On the toxin FitB, this 72-residue minibinder covers an exposed strand and the largely hydrophobic helical surfaces beside it, pairing a strand with the first and laying helices over the rest.

Target: MKYLLDTCVISELISKQPNMKVVNFIDSLDQEDVYLSVITIGEIAKGIEKLPSSKRKRELENWLKENLLIDFEGNIIPLDTEILIRWGELSAKLEEIGISSLLWIL

Starting binder: DELVLLVLVSFLLKELLRKASGGGGNSRFYAIVVLDDDGDVSVFVAPRNGNEEDEEAAAERAQRVVEIVKSQ

All structures and binding outcomes here are computed predictions, not measurements. Each design is compared with the parent, the best design so far. Residues belong to the binder unless marked as the target's.

## Design 1

Problem: Does F29W+D36I help or harm binding?

Solution: It harms predicted binding greatly. In the parent, first-strand residues F29 and D36 respectively graze target D6 and C8 and rest against target M1. The variant cannot be placed reliably, so contacts cannot explain the loss.

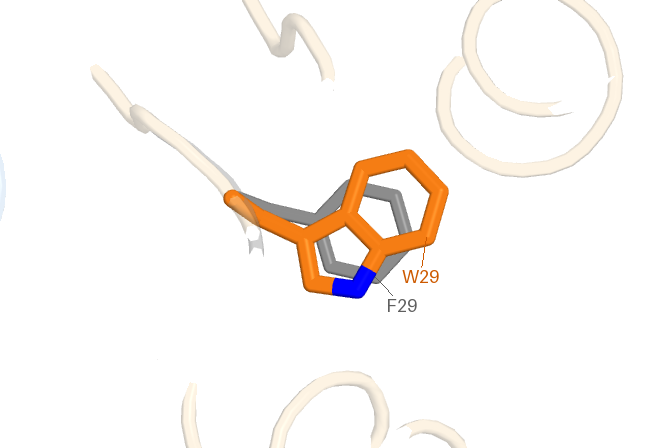
F29W, with the old side chain gray and the new orange; target residues, blue in other close-ups, are too distant to appear. The close-ups each come from a single predicted structure, whose polar contacts are dashed; the text counts only contacts that most of the models share.

## Design 2

Problem: Is Y30R+R48Y a stronger binder?

Solution: No, it is predicted to be weaker. On the strand, R30 keeps tyrosine's packing and turns its hydrogen bond to target E12 into a salt bridge. Loop residue 48 gives up its own bridge to that glutamate for a hydrogen bond to target C8's backbone. The bridge merely moves, and losses elsewhere, including E15's bond to target S91, may tip the balance.

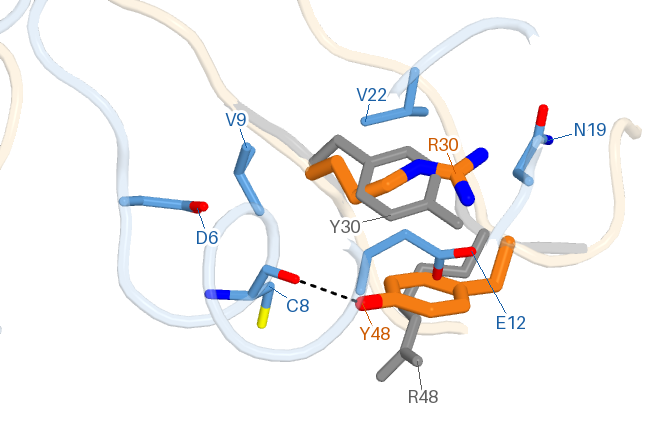
Y30R+R48Y beside target C8, V9, E12 and V22.

## Design 3

Problem: Is L6M+S10Q+L16V worth making?

Solution: Probably, yes: a large gain is predicted. Along the first helix, M6 extends leucine's contact with target L4 to target K2 and Y3. Where serine hardly reached the target, Q10 hydrogen-bonds to target S37 and target L5's backbone. V16 trades a glancing contact with target L94 for packing against target I99. Longer reach at 6 and 10 plausibly helps, though no change is isolated. All three carry forward.

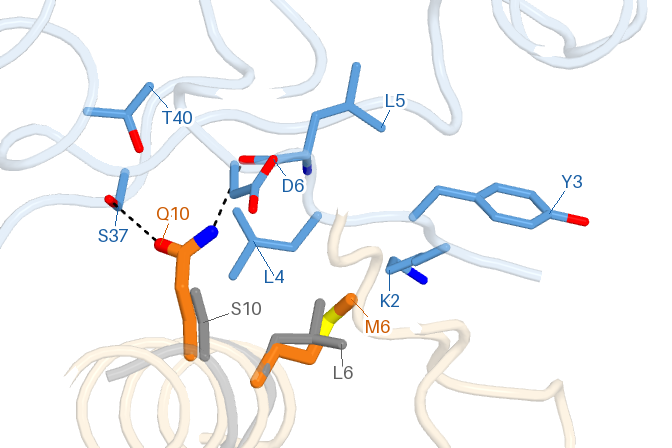
L6M+S10Q near target K2, Y3, L4, L5 and S37.

## Design 4

Problem: Is Q72N a help, a hindrance or neither?

Solution: Neither, by prediction. The shorter terminal amide still touches target L90 and adds hydrogen bonds to target R86 and K93, perhaps too exposed to water to matter. The parent stays.

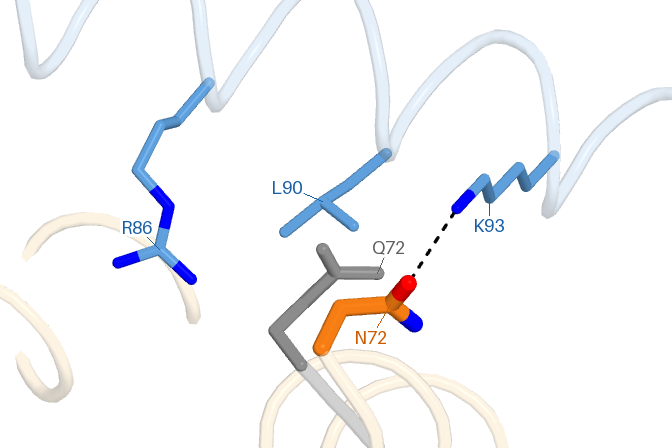
Q72N with target R86, L90 and K93.

## Design 5

Problem: Does F11M+R28I make the binder stickier?

Solution: Yes, it is modelled as stickier. In the first helix, M11 keeps phenylalanine's contacts with target I39 and W87 but drops target L79, while E15 gains a hydrogen bond to target W87. Flexible methionine may fit this hydrophobic patch better, but loop position 28, without steady contact either way, could also contribute. Both changes are kept.

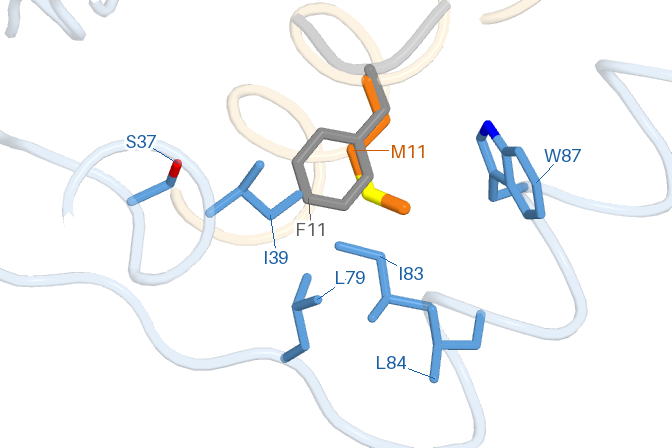
F11M among target I39, L79, I83 and W87.

## Design 6

Problem: Does E15P+V34F+F44L help or harm?

Solution: It harms predicted binding. P15 loses glutamate's hydrogen bonds to target W87 and S91, and proline, lacking a backbone NH, may disturb the first helix. Strand residue F34 reaches beyond target Y3 to target M1 and F25, apparently without compensating. Position 44 makes no lasting target contact.

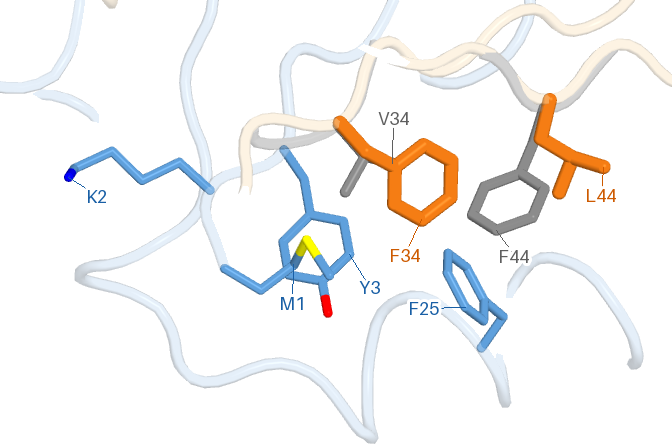
V34F+F44L, with target M1, Y3 and F25.

## Design 7

Problem: Is E15P+Y30L+L35D a stronger binder?

Solution: No, it is predicted to be far weaker. P15 again forfeits glutamate's hydrogen bonds. L30 leaves tyrosine's patch around target V9 and E12 and pairs with target D6's backbone in place of A31, while position 35 loses its backbone bond to target K2. The strand seems to have slipped.

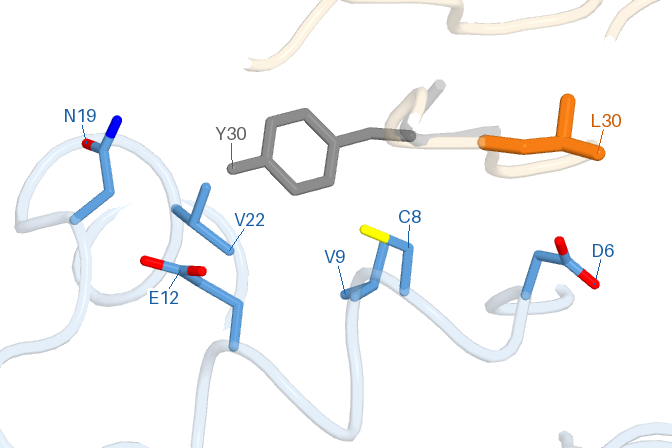
Y30L near target D6, C8, V9 and E12.

## Design 8

Problem: Is I32V worth making?

Solution: Not for binding; little change is expected. The smaller strand residue keeps target Y3 and L5 but loses target V9 and F25, suggesting that isoleucine's extra reach is dispensable.

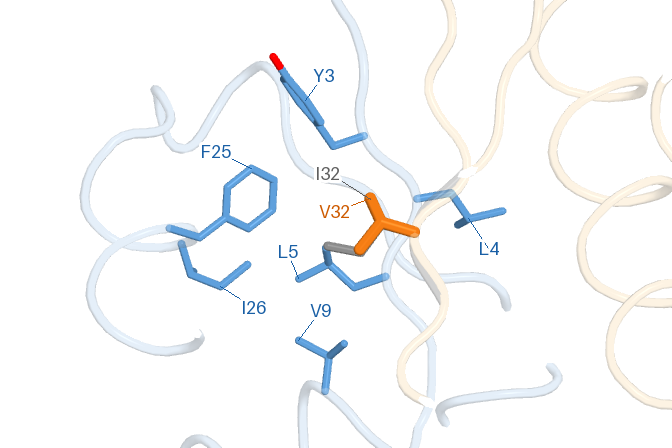
I32V facing target Y3, L5, V9 and F25.

## Design 9

Problem: What is the verdict on A31I?

Solution: A help, as modelled. Position 31 keeps its backbone bonds to target D6 and now packs against it too. V16 and A20 gain contacts with target S100, although Q10's bond to target S37 goes. Branched isoleucine favors strands and may steady the pairing. This becomes the parent.

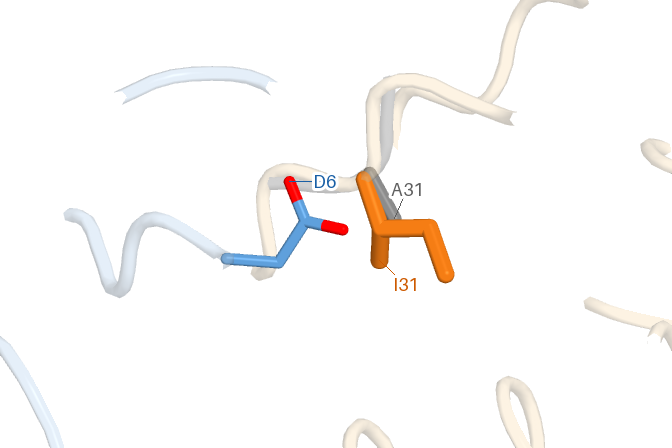
A31I beside target D6.

## Design 10

Problem: Does L35D+Q72N make the binder stickier?

Solution: No, predicted stickiness is about equal. D35 loses leucine's packing against target K2 but keeps the backbone bond, which seems to be what matters. N72 matches glutamine's contacts with target L90 and K93.

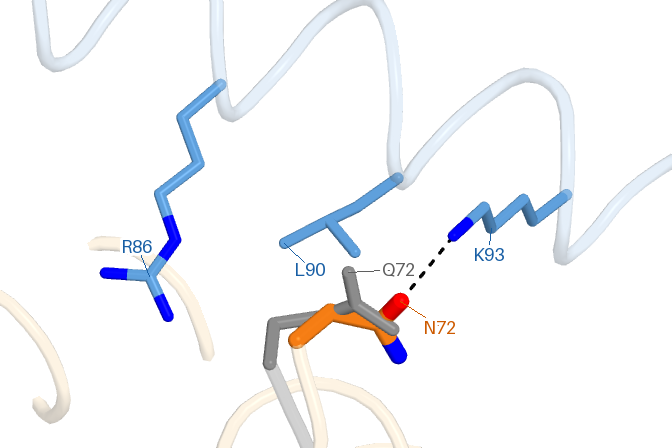
Q72N near target R86, L90 and K93.

## Design 11

Problem: Does E53A+I68L+Q72N help or harm?

Solution: Neither, really, in the prediction. In the second helix, L68 settles against target L90, K93 and L94, where isoleucine made only light contact, but R61 stops packing against target I99, possibly offsetting this. Position 53 stays off the interface, and N72 preserves glutamine's contacts.

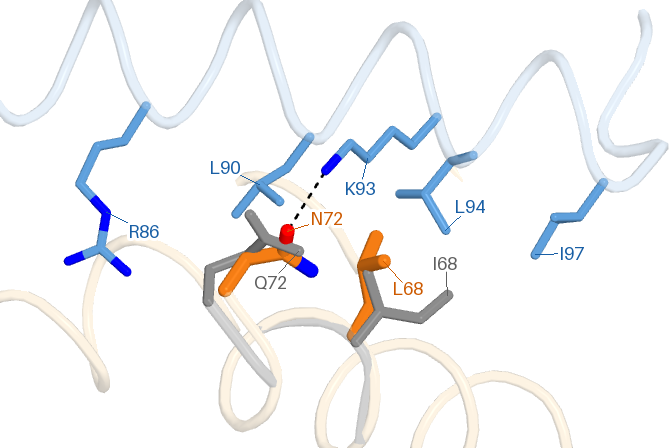
I68L+Q72N along target L90, K93, L94 and I97.

## Design 12

Problem: Is Y30L a stronger binder?

Solution: No, it is predicted to bind about as well. Leucine keeps target C8 and V9 while losing target V22 and the hydrogen bond to target E12, so hydrophobic cover may suffice. With L35D also tolerated, suspicion for design 7 falls on E15P or the combination, although the parent differed.

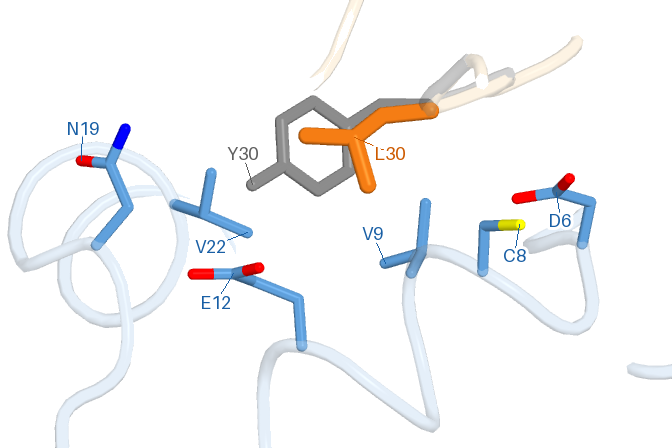
Y30L with target C8, V9, E12 and V22.

## Design 13

Problem: Is V7F+E15R+I31N worth making?

Solution: Probably not; predicted binding falls sharply. In the first helix, F7 spreads beyond valine's partners, target S37 and I77, to target I39, L79 and others. R15 replaces a like-charge approach to target E95 with a salt bridge, but K19 loses its bridge there, and position 15 its hydrogen bond to target W87. N31 adds a hydrogen bond to target D6. The added contacts do not explain the fall; crowding by F7 or asparagine's weaker strand preference might.

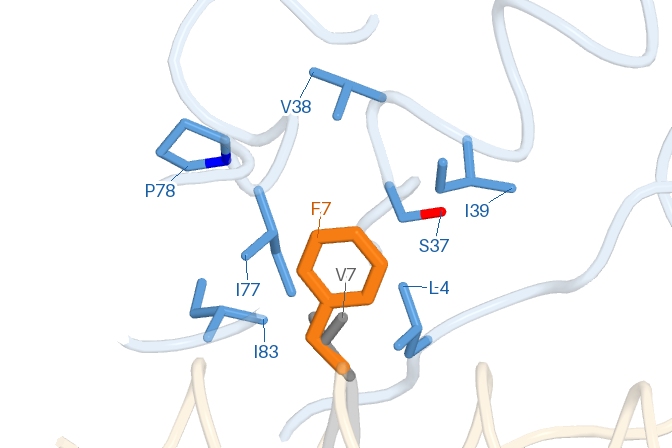
V7F among target S37, I39, I77 and I83.

## Design 14

Problem: Is I32V+Q72N a help, a hindrance or neither?

Solution: Neither, computationally. Both shorter side chains keep their partners: target Y3, L5 and F25 for V32, and target L90 and K93 for N72. Each was also tolerated alone.

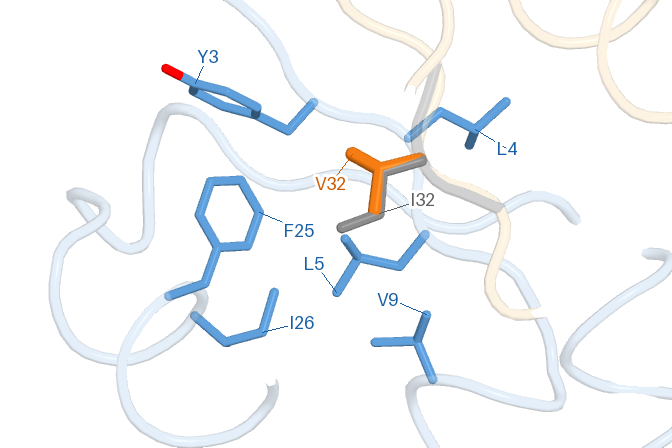
I32V against target Y3, L5 and F25.

## Design 15

Problem: Does F29D+V33L+D37W make the binder stickier?

Solution: No, it is modelled as far less sticky. D29, like phenylalanine, only brushes the target, and L33 keeps its backbone bond to target L4 while adding packing. Loop residue W37 loses aspartate's hydrogen bond to target M1's backbone, and E15 and V16 lose bonds too. These losses may contribute, but no single change can be blamed.

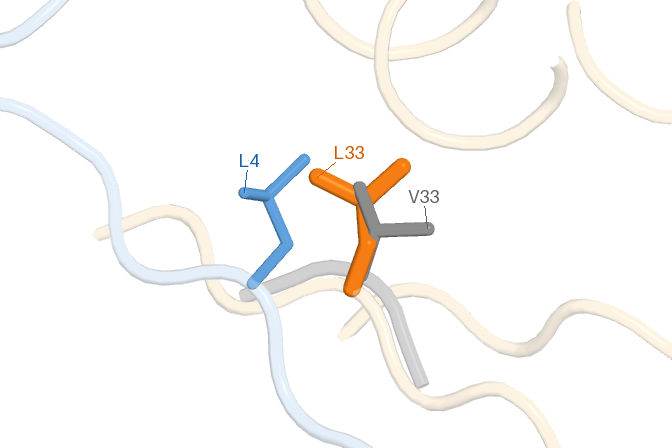
V33L beside target L4.

## Design 16

Problem: Does E60Y help or harm?

Solution: Neither is predicted. In the second helix, tyrosine lies against target W104, which glutamate scarcely touched, yet this aromatic contact brings no evident benefit. The parent stays.

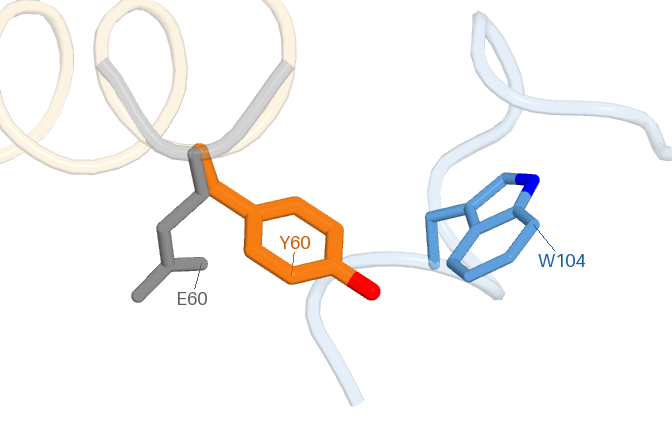
E60Y next to target W104.

## What FitB wants

The best is design 9, carrying L6M+S10Q+F11M+L16V+R28I+A31I. It is predicted to bind far better than the start, with a confidently modelled interface.

Final binder: DELVLMVLVQMLLKEVLRKASGGGGNSIFYIIVVLDDDGDVSVFVAPRNGNEEDEEAAAERAQRVVEIVKSQ

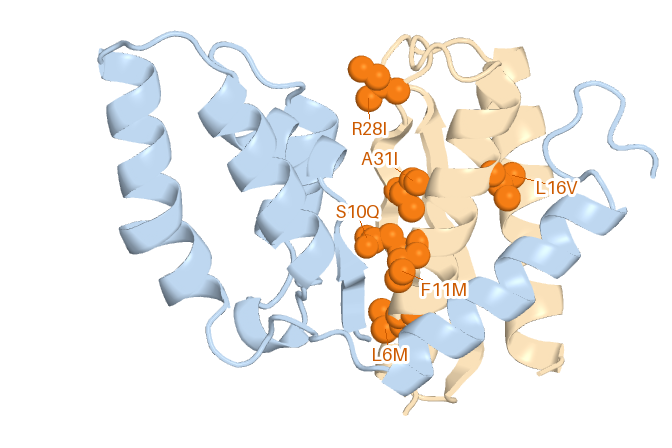
The final complex, with target pale blue, binder pale orange and changed side chains as orange spheres.

The predictions favor a strand whose backbone at 31, 33 and 35 pairs with target D6, L4 and K2, with isoleucine preferred to alanine at 31. They favor aliphatic first-helix side chains over the target's hydrophobic surface: V7 on target I77, and L8, M11 and L12 around target W87. M6, Q10 and V16 are favored as a set, combining packing with a polar reach to the target's strand. The best design also retains E15's hydrogen bonds to target W87 and S91, and salt bridges from K14, K19 and R48 to target E43, E95 and E12.

Positions 30, 32, 35, 60, 68 and 72 tolerate the conservative or surface changes found neutral above. The predictions discourage combinations containing proline or arginine at 15, bulk at 7, or replacements at 29 and 36 or 37, and also the swap of residues 30 and 48, though none of these changes was tested alone. Extra contacts do not by themselves promise better predicted binding.